# Fitting a nanobody to a HicB-like antitoxin

How can a binder cover exposed nonpolar side chains while accommodating the charges beside them? This site, on a HicB-like antitoxin domain-containing protein from Gammaproteobacteria, combines a partly hydrophobic helix with acidic residues, arginines and proline-bearing loops. Every structure and outcome here is computed, not measured.

Target sequence: MPYPAHITTIDEENGQKAHRIEIGDFDNLHVTATTKEEAVHRASEVLLRTLAIAAQKGERVPSPGALPVNDPDYIMICPLNPGSTPL

Starting nanobody: QVQLVESGGGLVQAGGSLRLSCAASGRTSSIFGAGWFRQAPGKEREFVAVVSIRSGIADYAHSVKGRFTISRDNAKNTVYLQMNSLKPEDTAVYYCAVLRPRGYDYLGLYWGQGTQVTVSS

Co-folded model of the target and the binder:
Amino acid sequence: MPYPAHITTIDEENGQKAHRIEIGDFDNLHVTATTKEEAVHRASEVLLRTLAIAAQKGERVPSPGALPVNDPDYIMICPLNPGSTPL
Amino acid sequence: QVQLVESGGGLVQAGGSLRLSCAASGRTSSIFGAGWFRQAPGKEREFVAVVSIRSGIADYAHSVKGRFTISRDNAKNTVYLQMNSLKPEDTAVYYCAVLRPRGYDYLGLYWGQGTQVTVSS
């Protein structure tokens, strides 16, 4: 159940980077971390929790939006991820 | 056609620990997540923790973060909840649930029967 997500990289004043991931199919689902790997991991965690709570409430989940073609700032976030062929 | 059996509940003093187990059997192939919810008397059932079956990625309710740890053993089709630093407000019936697709726009939680956890002061 993968969802497209937008990554924004922000250079902070101290030379460190912040990486924000937003999953636009959900209201206010975004995370920020100091590395892309941490941001992706955290986004997967928050997505999984969001899906579990929606299921408990009997709510519809948003259908995944289309991944913008040739936009390097978009990735797929899937709570089922590791290493095998994506669904 | 999935069956969930919880175990490990009981009475414990505040500050103590318990480990809950949830064994799944039957049709498990479409399950992608498993978790724990709890219901105290007179309250709605609330989310506690969830784990991805394939990746082990997990998340928690704010009230239990840092005290509870969810894990899974895929070889045994079993999900665990390690509960540390228990408080009287953790007293509830704890339900195991598994998350699987249910039609186009819906996900379903399939529930166990629950196990009582009582934390005395």

Numbering runs sequentially along each chain, without an antibody scheme. Mutations are always in the binder, and each variant is built on the incumbent, the best design so far.

## 1. I57L, D105Y, L107I

In CDR2, I57 rests on target S44 and E45. In CDR3, D105 forms a salt bridge with target R60 and hydrogen-bonds to S63, while L107 touches target M1, L51 and V61.

Predicted affinity roughly matches the incumbent's, and the incumbent stays. L57 adds target H41, and I107 trades target M1 for A55. Y105 loses both polar side-chain interactions but keeps its packing on target R60 and backbone bond to V61, suggesting that the salt bridge is replaceable.

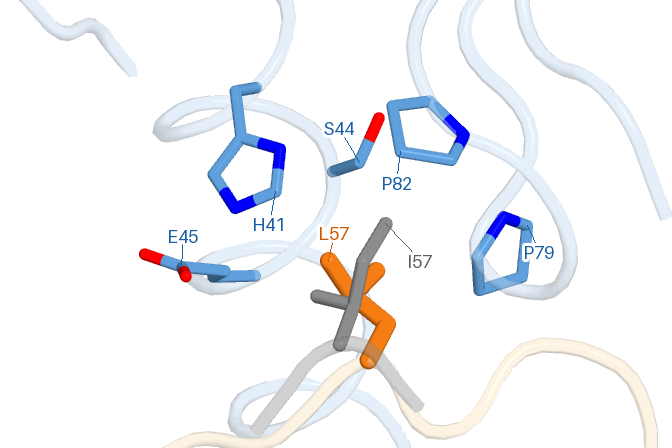
I57L beside target H41, S44, E45, P79 and P82, with the old side chain gray, the new orange and the target blue. In every panel, a dashed line is a polar contact in that particular model; the description keeps to bonds found in a majority of the models.

## 2. R54S, L99M, Y104L

R54 in CDR2 grazes target L80 and S84. In CDR3, L99 brushes target A52 and A55, and Y104 has no lasting contact.

With these mutations, predicted affinity climbs, and all three carry forward. M99 and binder F47 now pack on target A52, while S54 and L104 remain peripheral. Flexible methionine may cover the small alanine better, though its contribution is not isolated.

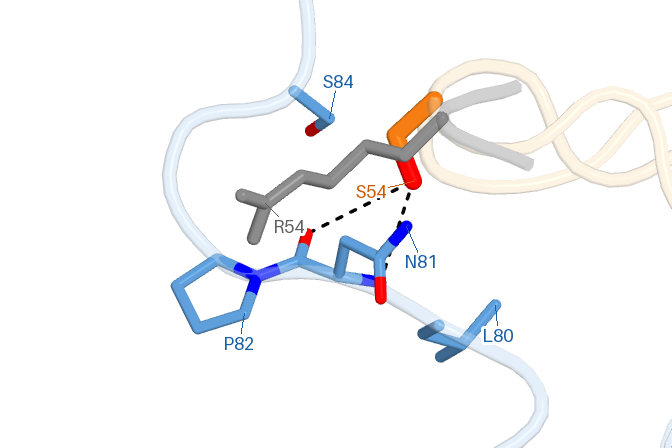
R54S with target L80, N81, P82 and S84.

## 3. D59Y, D105E, L107I

D59 in CDR2 pairs with target R49, close to the like-charged E45. D105 pairs with target R60, and L107 contacts target L51 and V61.

The combination seems to strongly disfavor complex formation in the model, and no reliable pose emerges. L107I appeared in a neutral variant, so suspicion falls more on the bulky, uncharged Y59 or the longer E105.

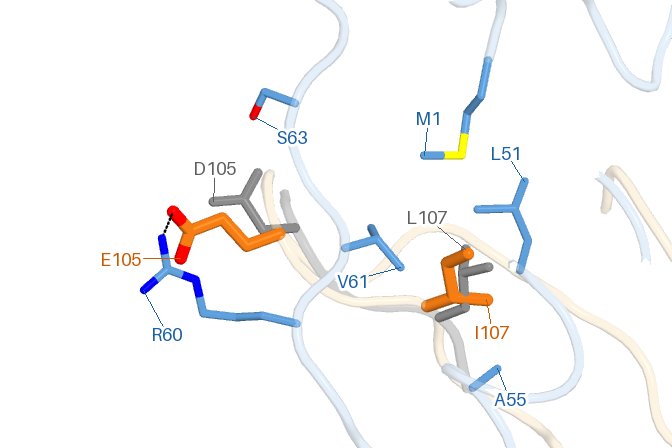
D105E and L107I with target M1, L51, A55, R60, V61 and S63.

## 4. S55T, D59V, L107V

S55 in CDR2 hydrogen-bonds to the backbone of target P79. D59 and L107 sit as before.

Predicted affinity decreases. T55 exchanges that bond for packing on target L80, N81 and P82, and V107 leaves target V61 for M1 and A55. V59 touches target E45, L48 and R49 but cannot form a salt bridge. Binder F47 and V50 also lose helix contacts. Losing the charge pair is a plausible cost, shared with D59Y.

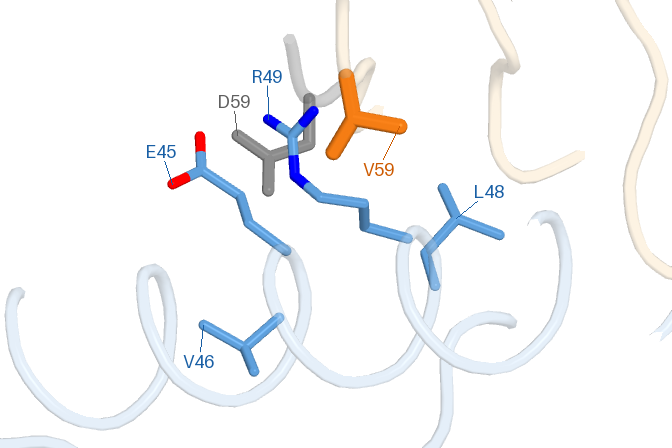
D59V with target E45, V46, L48 and R49.

## 5. V50A

V50 in CDR2 nestles against target L48, R49 and A52.

On shortening it, predicted affinity falls sharply, leaving no dependable pose. Alanine lacks valine's two methyl branches and probably leaves a gap against the helix.

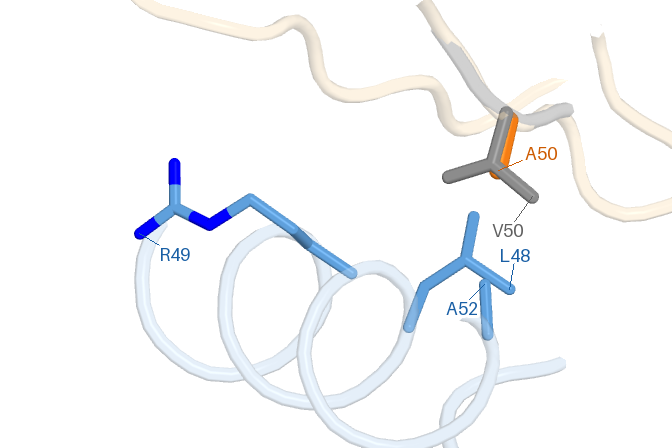
V50A with target L48, R49 and A52.

## 6. V50W, I53M, S54L

Alongside V50, this variant changes I53, which touches target L87, and S54, which skims target L80 and S84.

Modelled complex formation is heavily disfavored, and the binder cannot be placed confidently. Tryptophan may overfill valine's space, although the other mutations could contribute.

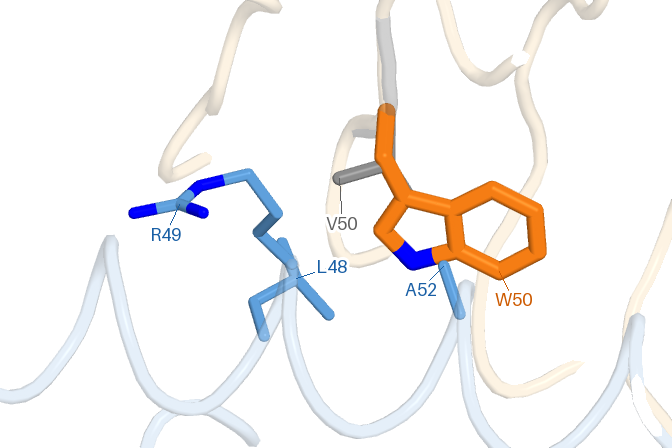
V50W laid onto the earlier design's pose, with target L48, R49 and A52.

## 7. V50M

Methionine, longer and unbranched, replaces the valine lying against target L48, R49 and A52.

Predicted affinity drops. M50 keeps target L48 and A52 but loses R49. Binder M99 gains target L51, while binder S55 loses its hydrogen bond. Hydrophobicity alone seems insufficient here: shape matters too.

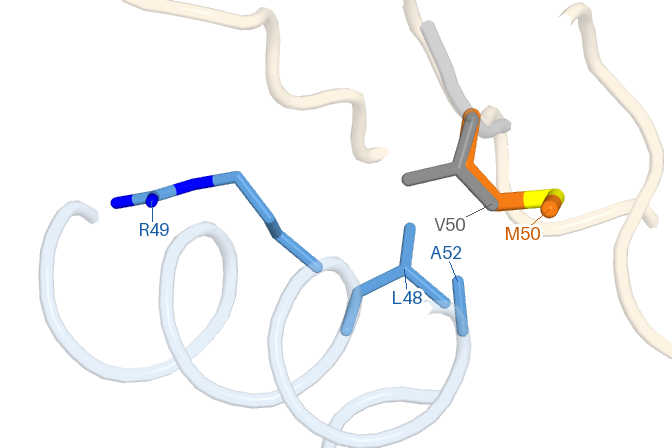
V50M with target L48, R49 and A52.

## 8. S29A, I57T, A58V

S29 in CDR1 has no stable partner. I57 lies on target S44 and E45, and A58 barely reaches target E45 and L48.

Expected affinity plunges, with no trustworthy pose. A more polar residue at 57 or added bulk at 58 might disturb CDR2, but the cause is unresolved.

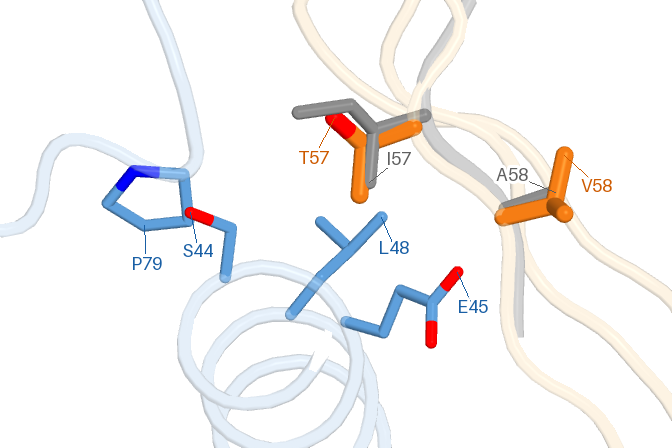
I57T and A58V with target S44, E45, L48 and P79.

## 9. A34S

A34 in CDR1 makes no persistent target contact.

Adding a hydroxyl leaves predicted complex formation essentially unaffected, so the incumbent stays. S34 finds no partner either. Elsewhere, binder I57 gains target P79 and Y106 gains target G58, while binder K65 approaches the like-charged target R42. New contacts need not mean improvement.

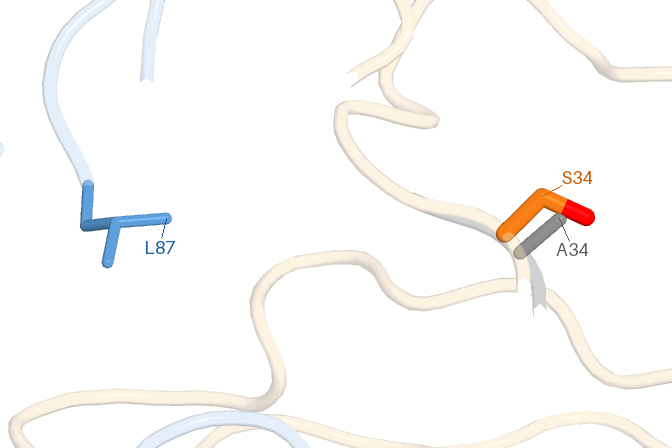
A34S with target L87.

## 10. I53V, A58T, D105H

I53 touches target L87, A58 skirts the helix, and D105 bonds with target R60, V61 and S63.

Predicted affinity is lower. V53 loses its contact, and T58 only grazes target E45. H105 keeps the hydrogen bonds but replaces the salt bridge with another hydrogen bond. Since the D105Y variant tolerated losing that bridge, the CDR2 mutations may be responsible.

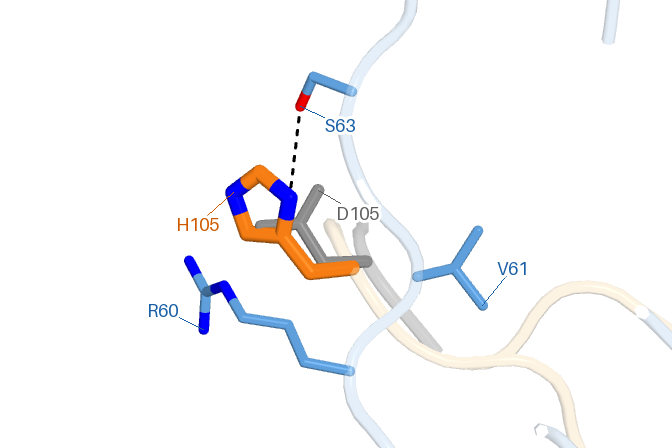
D105H with target R60, V61 and S63.

## 11. V50Y, I53Y, L109Q

V50 faces the helix, I53 meets target L87, and L109 in CDR3 covers target A55 and Q56.

With these substitutions, predicted affinity collapses and no convincing pose remains. Crowding at 50 would fit the earlier results, though a second added ring and the polar Q109 could also hurt.

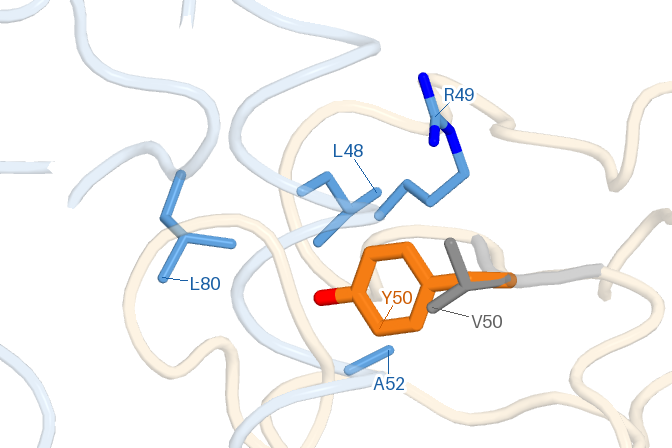
V50Y laid onto the earlier design's pose, with target L48, R49, A52 and L80.

## 12. F32M

F32 in CDR1 leans on target L80.

The mutation is predicted to favor complex formation and joins the incumbent. M32 keeps that contact, binder M99 also reaches target L80, and binder L107 regains target M1, although binder S55 loses its hydrogen bond. A flexible chain may let neighbors settle around the leucine better than a rigid ring does.

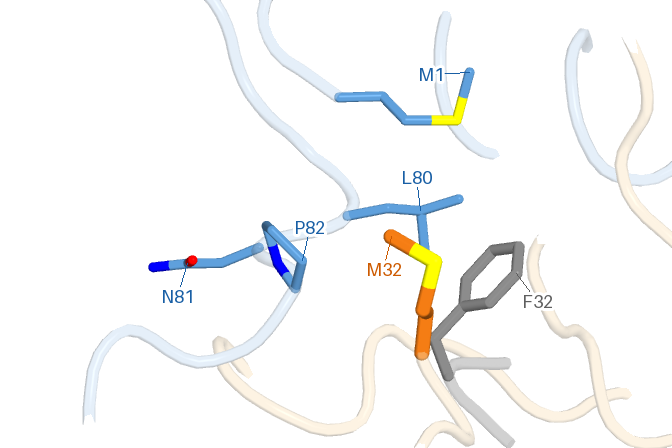
F32M with target M1, L80, N81 and P82.

## 13. I57T, A58K, Y106T

I57 and A58 border the helix, while Y106 in CDR3 spans target G58, E59 and R60.

Predicted affinity declines. T57 adds target L48, K58 remains marginal, and binder S55 recovers its bond. However, T106 scarcely reaches target R60, and binder D105 stops packing on it. The missing ring probably leaves this loop poorly covered.

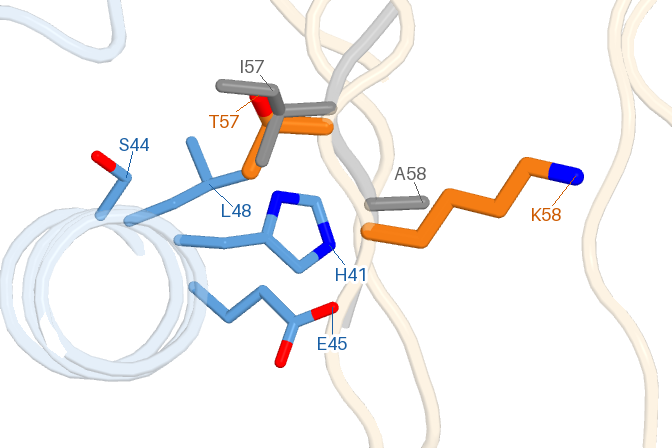
I57T and A58K with target H41, S44, E45 and L48.

## 14. S54D, Y106L, L107H

S54 now hydrogen-bonds to the backbone of target N81. Y106 covers its loop, and L107 touches target M1, L51 and V61.

Here modelled affinity slips a long way. D54 loses the bond, L106 retains only target R60, and H107 merely brushes target A55. Binder M99 also leaves target A52. Polar histidine seems ill-suited to this nonpolar patch, but all three positions lose contacts.

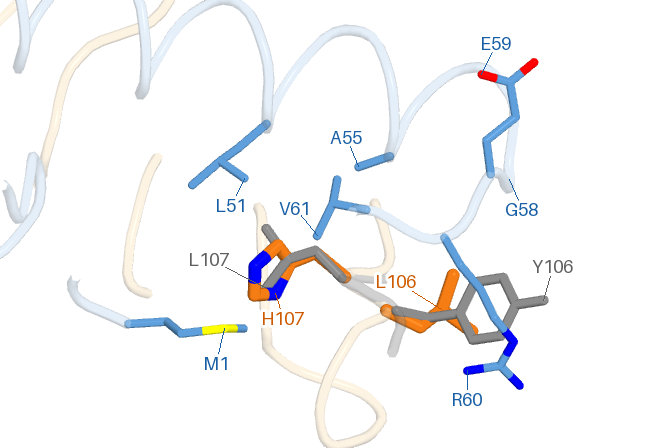
Y106L and L107H with target M1, L51, A55, G58, E59, R60 and V61.

## 15. S55R, R100I, L109I

S55 now only grazes target P79, R100 in CDR3 has no steady partner, and L109 covers target A55 and Q56.

Together these appear to favor the modelled complex, and all carry forward. R55 packs on target P79 and hydrogen-bonds to the backbone of C78, plausibly thanks to its reach. I100 stays unengaged. I109 keeps only target A55, which binder M99 and L107 now also touch. Binder M99 loses target L80, and D105 its bond to target S63. No mutation can claim sole credit.

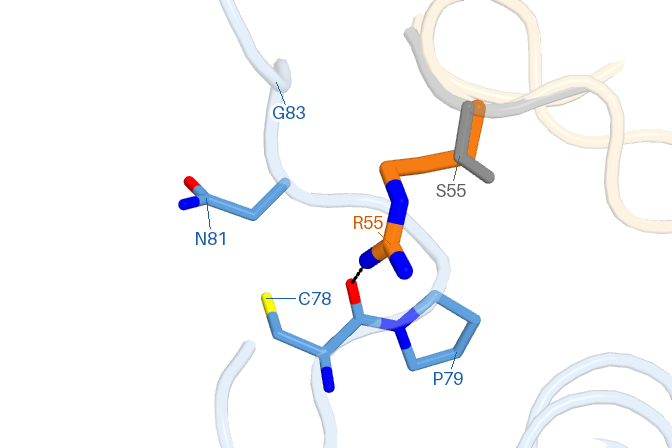
S55R with target C78, P79, N81 and G83.

## 16. M32F, S54I, R55S

M32 contacts target L80, S54 now rests on target P82, and R55 holds target C78 and P79.

Predicted affinity decreases steeply. F32 and I54 both meet target L80, while binder L107 loses it, perhaps through crowding. S55 bonds to the backbone of target P79 instead of C78, and binder Y106 loses target G58 and E59.

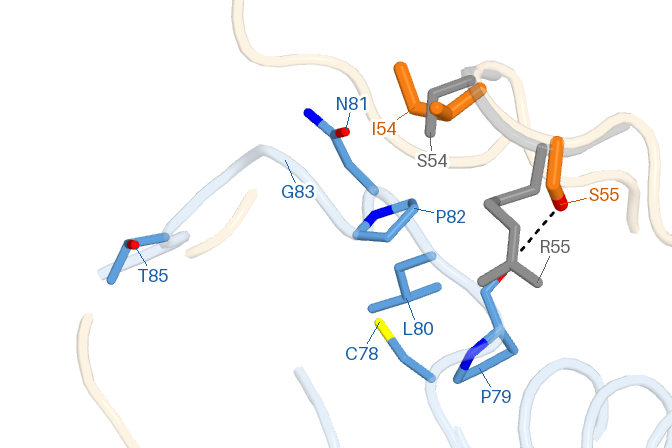
R55S and S54I with target C78, P79, L80, N81, P82, G83 and T85.

## 17. V50L, S54W, A58F

V50 packs on target L48 and A52, S54 touches target P82, and A58 lies at the helix's edge.

With all three enlarged, predicted affinity tumbles and no credible pose is found. CDR2 probably lacks room for so much bulk.

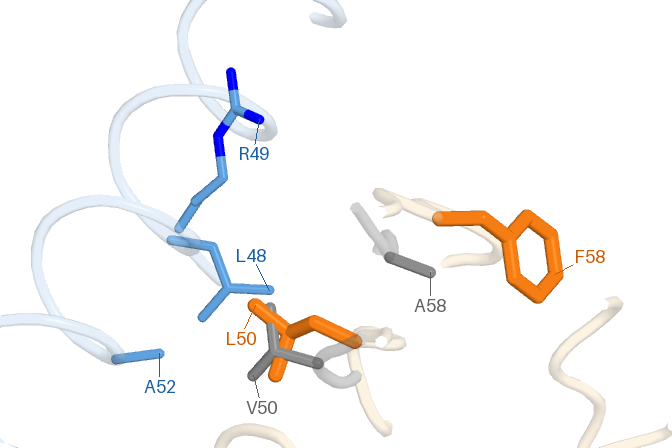
V50L and A58F with target L48, R49 and A52.

## The resulting design

Variant 15 is the overall best, with a confidently modelled interface and far better predicted binding than the start. It carries F32M, R54S, S55R, L99M, R100I, Y104L and L109I.

Final sequence: QVQLVESGGGLVQAGGSLRLSCAASGRTSSIMGAGWFRQAPGKEREFVAVVSISRGIADYAHSVKGRFTISRDNAKNTVYLQMNSLKPEDTAVYYCAVMIPRGLDYLGIYWGQGTQVTVSS

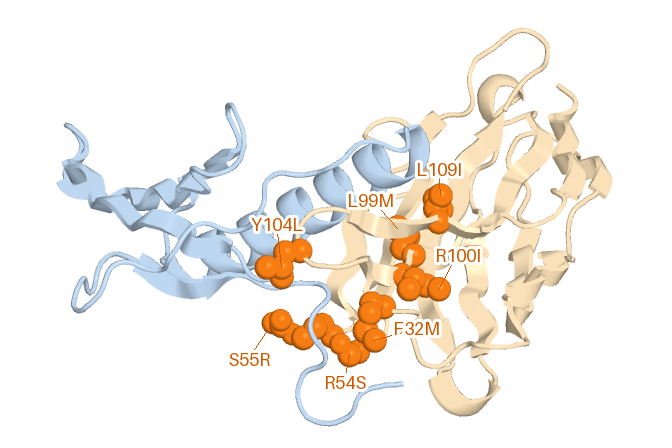
The final complex, with the target pale blue, the binder pale orange and side chains that differ from the start as orange spheres.

## What this target wants

The predictions favor closely fitted nonpolar side chains along the target helix: binder V50 against L48 and A52, supported by binder F47, I57, M99, L107 and I109. Binder F37 and W111 flank target Q56, and an acid at binder 59 suits target R42 and R49.

On the loops, they favor methionine at binder 32 against target L80, and Y106 across target G58 to R60. Binder 105 consistently bonds to the backbone of target V61 in the modelled poses, but its charge seems negotiable. A small serine at binder 54 and a long arginine at 55 suit target C78 to P82, though neither is tested alone.

The clearest change to avoid is resizing binder V50. Evidence from combined mutations also argues against enlarging binder 54 or 58, removing the acid at 59 or the ring at 106, and making 57 or 107 polar.